# Reading a nanobody interface on a bacterial TIR domain

An aspartate sat on a helix of the target, a negative charge beside a surface rich in tyrosine, leucine and tryptophan. The target was a TIR domain-containing protein from Pseudomonadota, possibly just one domain of it, and the binder was a nanobody. All structures and outcomes described here were predicted by a model, and none was measured in an experiment.

Target sequence: MSLLTEAEVIARSRTVSRQSNIFKSTASTQVYDVFLSHSSNEPLEIIYGIKGYLEDANLTVYIDKVDDPQLSPDHVTPETAEILRMRMKSSKSLLYVYSRHSTKSRWMPWELGYFDALRGSVGILPVTQYAQSEFKGEEYLGLYPYADLALVKNSTRKQLWINRSASEYADLSGWVKGTEKIRRR

Starting nanobody: EVQVVESGGGLVQPGGSLRLSCAASGFGDDFGIYLVGWYRQAPGNQHERVAIISGSGRTWYPDSVKGRFTISRDNAKNTGYLQMNSLKSEDTAVYYCATFAFGEDPDDYAYWGQGTQVTVSS

Here is the predicted structure of the unmutated complex.
Amino acid sequence: MSLLTEAEVIARSRTVSRQSNIFKSTASTQVYDVFLSHSSNEPLEIIYGIKGYLEDANLTVYIDKVDDPQLSPDHVTPETAEILRMRMKSSKSLLYVYSRHSTKSRWMPWELGYFDALRGSVGILPVTQYAQSEFKGEEYLGLYPYADLALVKNSTRKQLWINRSASEYADLSGWVKGTEKIRRR
Amino acid sequence: EVQVVESGGGLVQPGGSLRLSCAASGFGDDFGIYLVGWYRQAPGNQHERVAIISGSGRTWYPDSVKGRFTISRDNAKNTGYLQMNSLKSEDTAVYYCATFAFGEDPDDYAYWGQGTQVTVSS
């Protein structure tokens, strides 16, 4: 069991489509599996690598830097905030990218708080510089489960999991879609 | 202007209970976006986080109070609560309520109350 590393994510980014998943600016008619909350400082290779892993799990992903590039990362107007609210309302889950690049974001905390208030599925997606087996964030980051990439039992294939602990987890795709709950294993 | 005011502290015997309240004002309809935390500080010690609750009711407690303390909130009243049961002498401290956004350092960006004294003594 291992948290995603920058190296793994960057390697995955090399074969992912960089096209937007939105046909029209009126994305309120499209349902996403995941709203990906990320810092404006997050490298594109990290963002695209995460997109690739989520798409490998058959999850559709909203990424504002990719899907709504007109939004200003530094200034959110009432109109911009309304677009983000619509995208979040059209998403089944939110994954908060937690990395060395995510510090000092004003919008990531607001997005998480808003999505939590909608009672949607909220999780943390740690991306670490070096391999780690467990999420070691600040104490209150434990309010939410965290995602990792780990082997499927009796297989050489890896998949994304969502964890409350090493012994309490679910398949990420099933959790996002509402077909699985996090439980002790 | 955002303000946070604690109440409900007092003197209680070991094994007793108290319920603290955290009245927030100035948030309008946005209170539910913020986390509410209860912190405590005994003389000569650093402050300690004793409970956090999200807008939707997700909770966190340290092992020192887990099972004895219960945090809750009423978003319609802009109020947080801390139910403290089975109190021990080591729970004696000034208790502070804080409101803050996820991922922010409460020391830098939280709205803090003035504190309410809890004393557990026979």

Numbering is sequential along each chain and follows no antibody scheme. The aspartate, target Asp116, met Ser54, Ser56 and Arg58 of the nanobody's second binding loop, CDR2. CDR1 lay against target Trp110, Gly113 and Leu143, while CDR3 covered the area around target Tyr140. Each variant was built on the best design so far and compared with it.

## Ile52→Phe, Ser54→Ile, Phe100→Met and Phe102→Val

Binder Ile52, Phe100 and Phe102 all touched target Tyr140, and Ser54 hydrogen-bonded to target Asp116. Computed binding went down with the four replaced. The variant could not be placed reliably, but a lost hydroxyl and reshaped hydrophobic packing were both plausible costs.

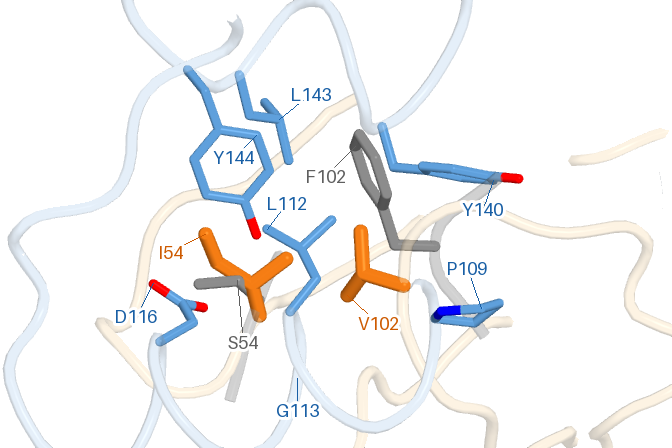
Phe102→Val and Ser54→Ile, with old side chains in gray, new ones in orange and target residues, including Asp116 and Tyr140, in blue. These views use one predicted model apiece and draw its polar contacts as dashes; a bond that most other predictions lack is treated as absent in the text.

## Leu35→Val

Leu35 in CDR1 rested against target Leu143. Valine was predicted to impair binding. Its placement was uncertain, though a side chain one carbon shorter may have fallen short of the target leucine.

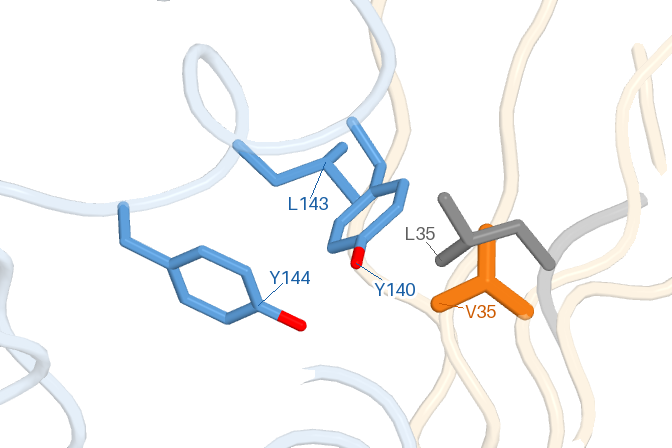
Leu35→Val beside target Tyr140, Leu143 and Tyr144.

## Gly32→Pro and Gly103→Pro

Gly32 in CDR1 grazed target Gly113 and Ala117, and Gly103 in CDR3 grazed target Tyr140. The double proline variant ranked higher and was carried forward. Neither proline made much contact. Binder Ile33 gained packing against target Tyr114, while binder Ser56 lost its backbone hydrogen bonds. Proline restricts the backbone, so stiffer loops may have explained the gain.

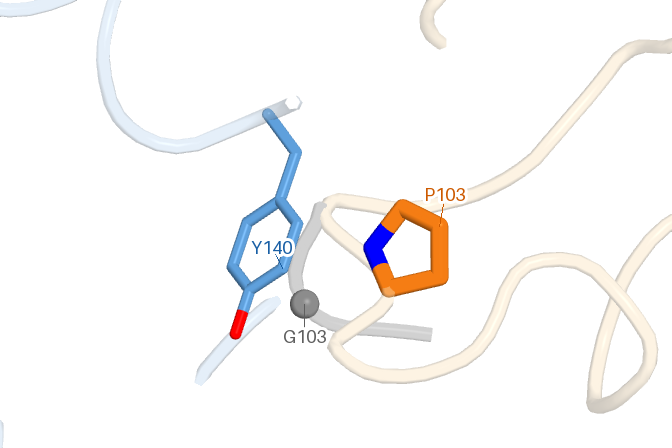
Gly103→Pro next to target Tyr140.

## Arg58→Asn, Pro103→Gly, Glu104→Gly and Asp105→Asn

Binder Arg58 formed a salt bridge with target Asp116 and a hydrogen bond to the backbone of target Gly120. The three CDR3 residues made little or no contact. Together the changes were predicted to be strongly deleterious. No dependable structure emerged, but asparagine lacks arginine's charge and reach, making the salt bridge a likely casualty.

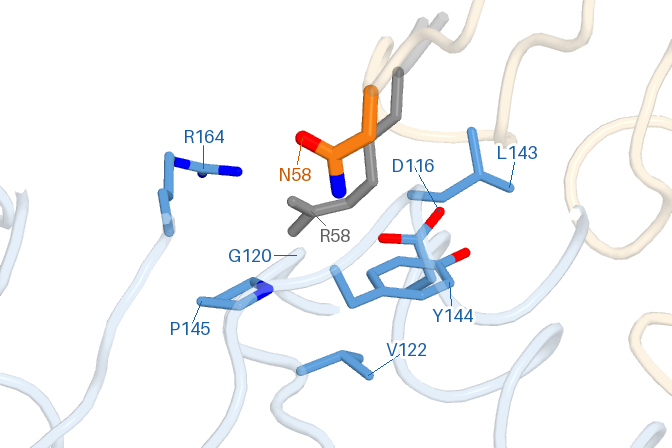
Arg58→Asn among target Asp116, Gly120, Leu143 and Tyr144.

## Glu104→Arg

Glu104 in CDR3 brushed several target residues, including Tyr96, Lys104 and Tyr140. With arginine there, computed binding went down sharply, and the binding geometry was unresolved. A positive charge near the target lysine may have been unfavorable with the loop arranged as it then was.

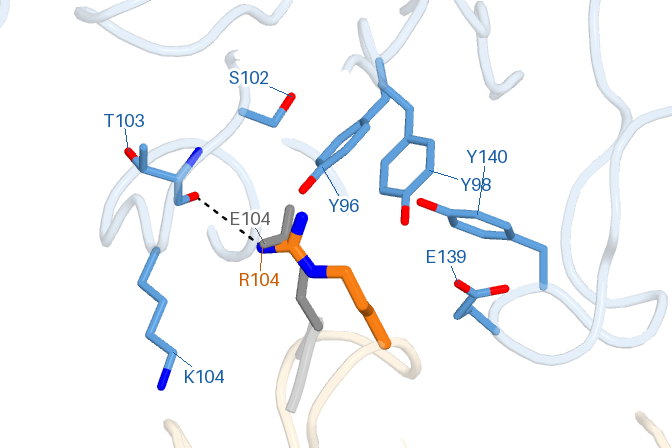
Glu104→Arg near target Tyr96, Tyr98, Lys104 and Tyr140.

## Trp60→Asn, Ala101→Phe, Phe102→Gly and Glu104→Gly

Binder Trp60 leaned on target Leu143, and Phe102 filled a hydrophobic patch that included target Tyr96, Leu112, Tyr140 and Tyr144. Binder Ala101 and Glu104 made only glancing contacts. The combination was predicted to be beneficial and became the best design so far.

The new Phe101 packed against target Pro109 and Trp110, both glycines made backbone hydrogen bonds to target Tyr140, and Asn60 kept only light contact. Binder Ser56 regained its backbone bond to target Asp116, although Ile33 left target Trp110. Moving the aromatic ring may have let CDR3 settle differently, but no single change could be credited.

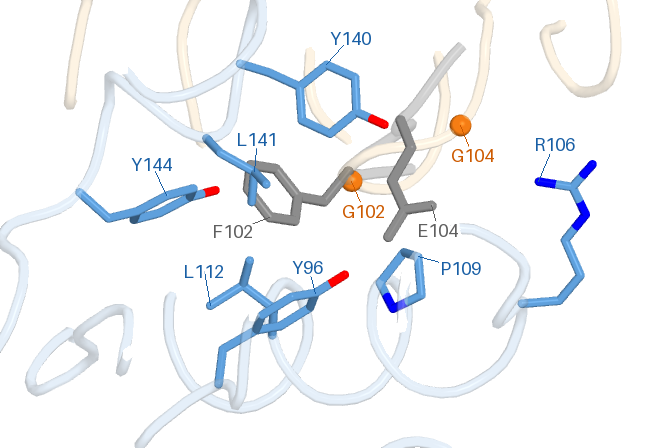
Phe102→Gly and Glu104→Gly with target Tyr96, Pro109, Leu112 and Tyr140.

## Ile33→Asp and Gly104→Leu

Binder Ile33 lay on target Gly113 and Tyr114, while the backbone of Gly104 bonded to target Tyr140. This variant ranked far lower and had no trustworthy pose. Pressing a carboxylate against a nonpolar helix face was probably costly, though the leucine may also have contributed.

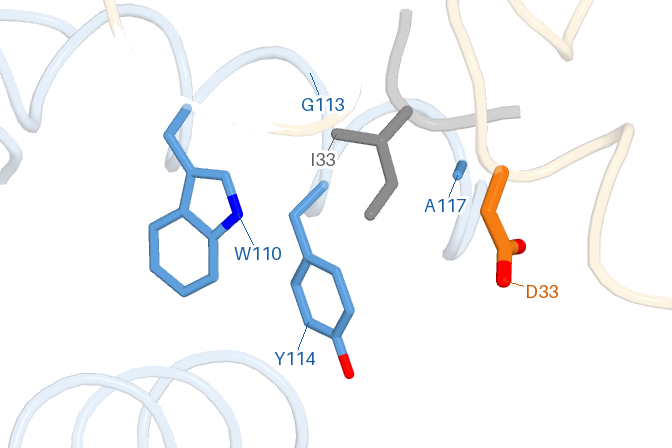
Ile33→Asp facing target Trp110, Gly113, Tyr114 and Ala117.

## Ser54→Met and Gly104→Ser

Both binder residues made hydrogen bonds, Ser54 to target Asp116 and Gly104 to target Tyr140. Replacing them was predicted to impair binding severely. The new contacts could not be established, but methionine has no hydroxyl to offer the aspartate and may have crowded it.

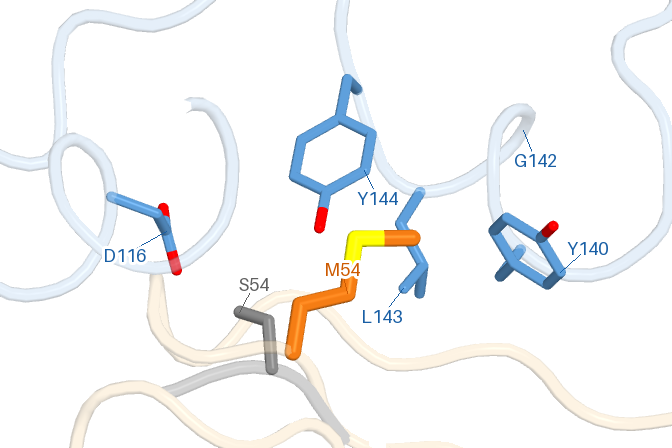
Ser54→Met, overlaid on the earlier design's pose, near target Asp116 and Leu143.

## Ser54→Asn and Pro106→His

Here a change at Ser54, partner of target Asp116, accompanied one at binder Pro106, which skimmed target Glu139. Computed binding went down steeply, leaving no reliable arrangement. Asparagine can donate hydrogen bonds, but its larger amide may not have fitted where the hydroxyl did. The histidine's share was unknown.

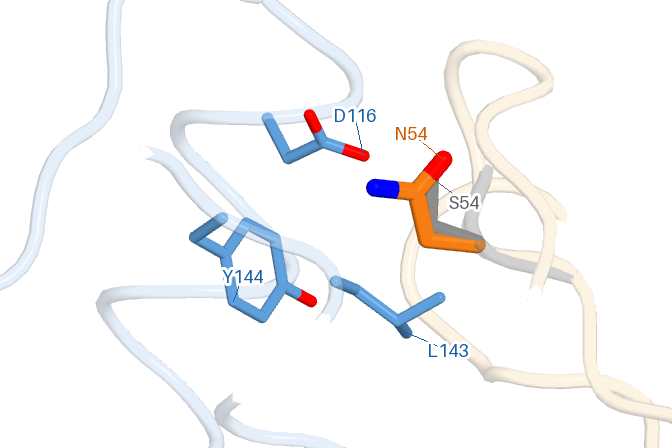
Ser54→Asn, superposed on the earlier design's pose, with target Asp116, Leu143 and Tyr144.

## Ser54→Asp and Gly102→Asp

Aspartates replaced binder Ser54, bonded to target Asp116, and binder Gly102, whose backbone bonded to target Tyr140. The pair was predicted to be highly deleterious. Although the complex was poorly defined, repulsion between the new Asp54 and the target aspartate was a reasonable suspect.

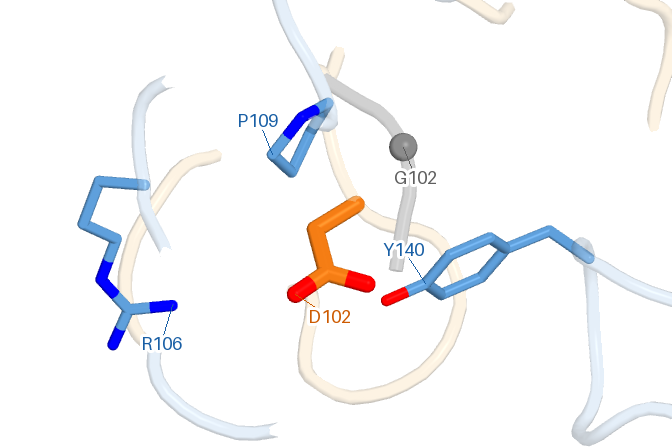
Gly102→Asp, placed on the earlier design's pose, near target Arg106, Pro109 and Tyr140.

## Ile52→Leu, Ser56→His, Thr59→Val and Pro103→Val

In CDR2, Ile52 touched target Tyr140 and Leu143, Ser56 hydrogen-bonded to target Asp116, and Thr59 hardly reached the target. Binder Pro103 met target Pro109 and Tyr140. The variant ranked much lower.

Leu52 kept only target Leu143, and Val59 stayed peripheral. His56 bonded to the backbone of target Asp116 in place of serine's hydrogen bonds, and Val103 met target Tyr96, Pro109 and Leu141. A looser hold on the aspartate and lost packing against target Tyr140 may both have mattered.

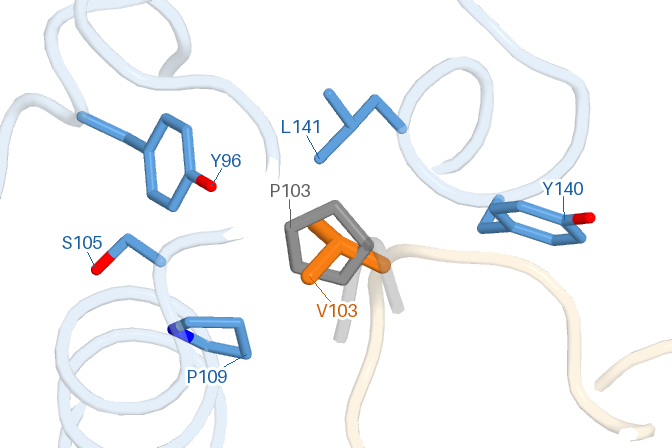
Pro103→Val among target Tyr96, Pro109, Tyr140 and Leu141.

## Ile33→Leu

Binder Ile33, lying across target Gly113 and Tyr114, was exchanged for its isomer. Computed binding went down by a large margin. Leucine retained the tyrosine contact but lost the glycine one, suggesting that isoleucine's branch near the backbone better fitted the flat spot that glycine leaves on a helix.

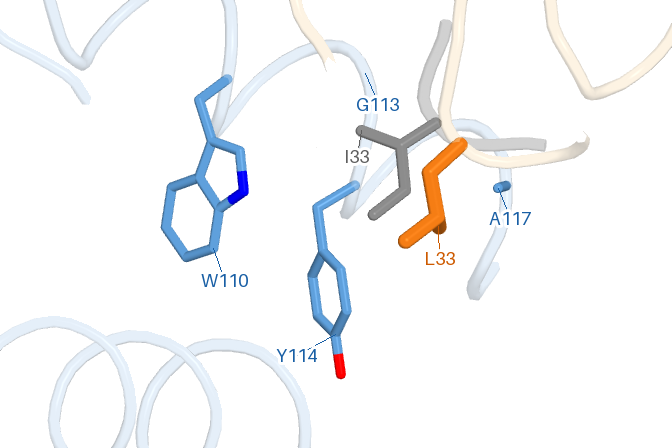
Ile33→Leu against target Trp110, Gly113, Tyr114 and Ala117.

## Pro103→Ser and Tyr109→Ser

Binder Pro103 sat against target Pro109 and Tyr140, and binder Tyr109 both packed against and hydrogen-bonded to target Arg106. Two serines were predicted to impair binding greatly. No clear pose was obtained, but removing both rings probably cost contact surface and loop rigidity.

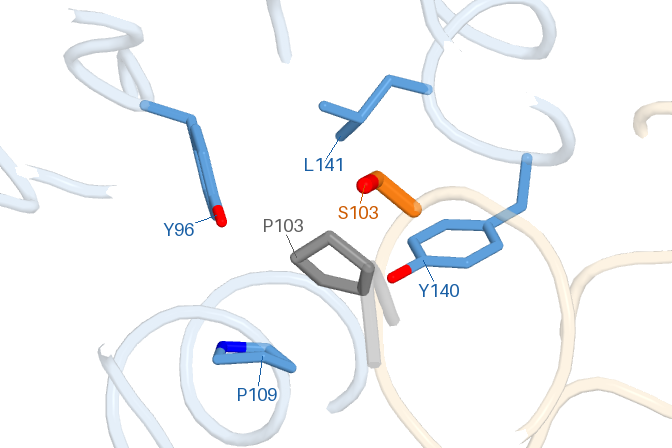
Pro103→Ser, overlaid on the earlier design's pose, with target Tyr96, Pro109 and Tyr140.

## Ile33→His, Ser54→Asn, Arg58→Tyr and Gly104→Phe

Binder Ile33 covered target Gly113 and Tyr114, Ser54 and Arg58 held target Asp116, and Gly104 bonded to target Tyr140. This variant ranked far lower and could not be positioned with confidence. Losing the salt bridge may have hurt, but changes in all three loops left the cause open.

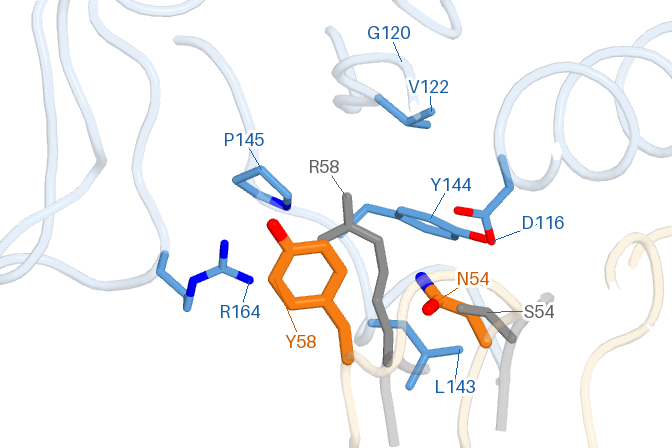
Arg58→Tyr and Ser54→Asn around target Asp116, Gly120 and Leu143.

## Ser54→Gly

This change removed only the binder side chain that hydrogen-bonded from position 54 to target Asp116. It was predicted to be strongly deleterious, with no dependable structure. Since glycine cannot crowd its neighbors, the result pointed to the hydroxyl itself, although added flexibility may have played a part.

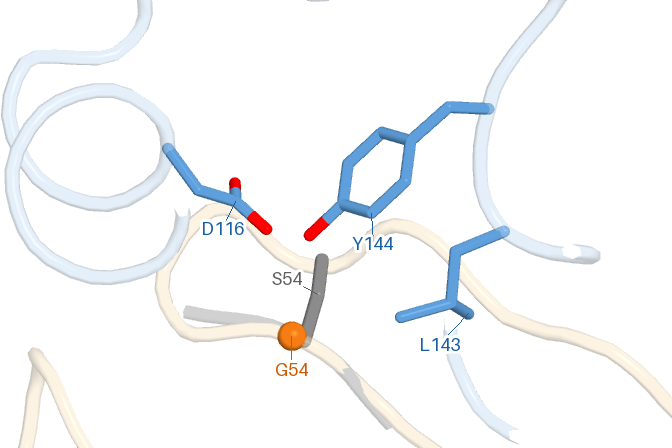
Ser54→Gly beside target Asp116, Leu143 and Tyr144.

## Ile33→Leu and Pro103→Leu

Leucines replaced binder Ile33, on target Gly113 and Tyr114, and binder Pro103, on target Pro109 and Tyr140. Computed binding went down. Leu33 kept both helix contacts this time, Leu103 reached target Tyr96, Leu112, Tyr140 and Tyr144, and packing grew at target Leu141 and Gly142. These contacts did not explain the decline. It was milder than with Ile33→Leu alone, so Leu103 may have partly compensated.

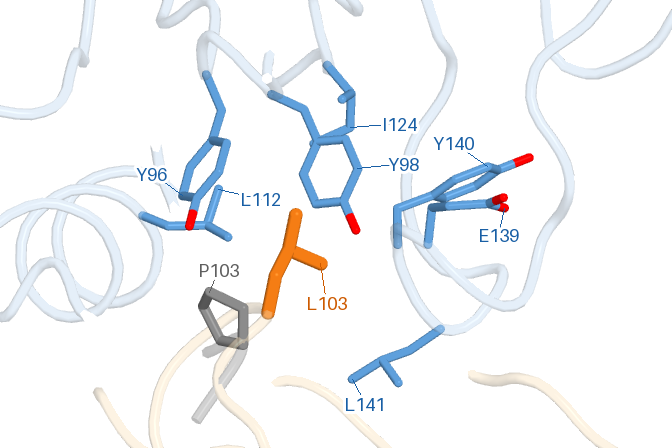
Pro103→Leu among target Tyr96, Leu112, Tyr140 and Leu141.

## Gly104→Arg

Binder Gly104 engaged target Tyr140 through a backbone hydrogen bond. Arginine was predicted to improve binding greatly, and the change was kept. Arg104 lay against target Tyr98 and hydrogen-bonded to it, a pairing suited to its long chain and polar tip. Binder Ile52 and Phe100 also gained contact with target Leu141, and Asn60 with target Gly142.

Arginine at this same position had ranked far lower earlier, when it replaced glutamate in a binder carrying Trp60, Ala101 and Phe102. The intervening changes probably repositioned CDR3 so that the side chain could find a partner.

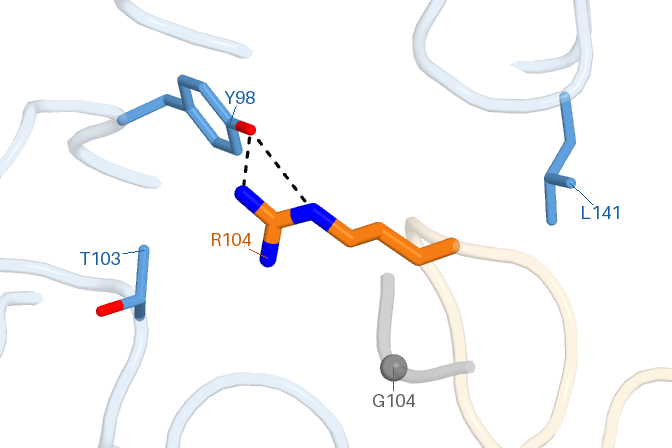
Gly104→Arg, with the old binder laid onto the new pose, near target Tyr98, Thr103 and Leu141.

## Ile33→Leu, Arg58→Asn, Phe101→Pro and Arg104→Asp

Binder Ile33 and Phe101 covered the target helix, Arg58 paired with target Asp116, and Arg104 engaged target Tyr98. With all four changed, computed binding went down heavily and no reliable pose remained. Several anchors were probably lost at once.

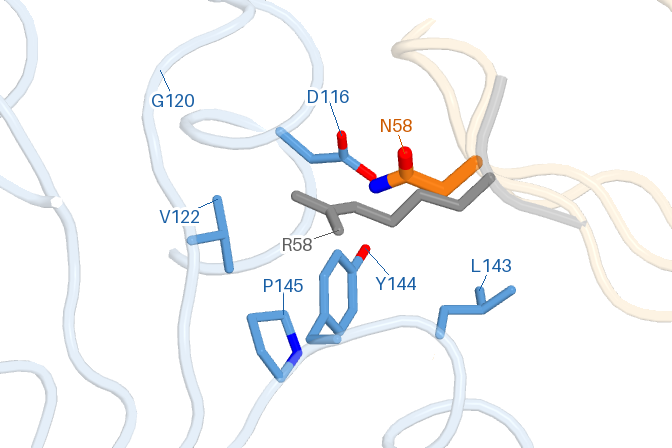
Arg58→Asn with target Asp116, Gly120, Val122 and Leu143.

## What this target wants from a binder

The best design overall was the Gly104→Arg variant, which ranked far higher than the start and had a confidently predicted interface. Relative to the start, it carried Gly32→Pro, Trp60→Asn, Ala101→Phe, Phe102→Gly, Gly103→Pro and Glu104→Arg.

Final nanobody: EVQVVESGGGLVQPGGSLRLSCAASGFGDDFPIYLVGWYRQAPGNQHERVAIISGSGRTNYPDSVKGRFTISRDNAKNTGYLQMNSLKSEDTAVYYCATFFGPRDPDDYAYWGQGTQVTVSS

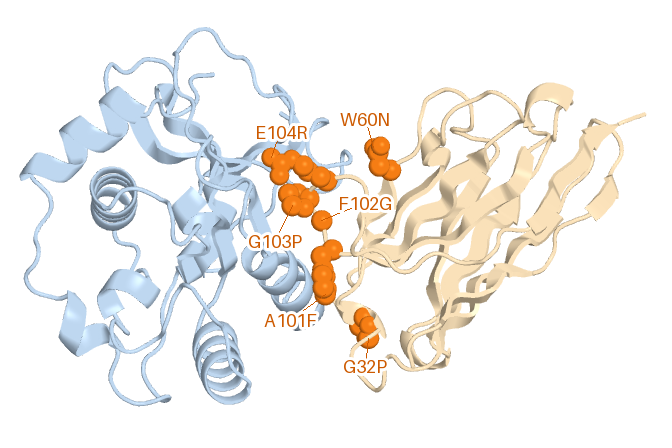
The whole final complex, with the target in pale blue, the binder in pale orange and side chains that differ from the start as orange spheres.

The predictions favored a precise polar grip on target Asp116, made of small hydroxyl side chains at binder positions 54 and 56 and an arginine at 58. Around it they favored well-fitted hydrophobic packing, with binder Ile33 on target Gly113 and Tyr114, and binder Leu35, Ile52 and Phe100 on the target loop bearing Leu141 and Leu143.

In CDR3, the favored arrangement put an aromatic ring at 101 against target Pro109 and Trp110, glycine at 102, and proline at 103 in the patch formed by target Tyr96, Leu112, Tyr140 and Tyr144. Binder Arg104 paired with target Tyr98, and binder Tyr109 with target Arg106. Most of these preferences came from combined changes, and Arg104 was favored only after the surrounding residues had changed.

The predictions argued against replacing binder Ser54 or Arg58, since every variant that did so ranked lower, although only Ser54 was changed alone. They also argued against treating similar hydrophobic residues as interchangeable, because Leu35→Val and Ile33→Leu each lowered computed binding without any other change.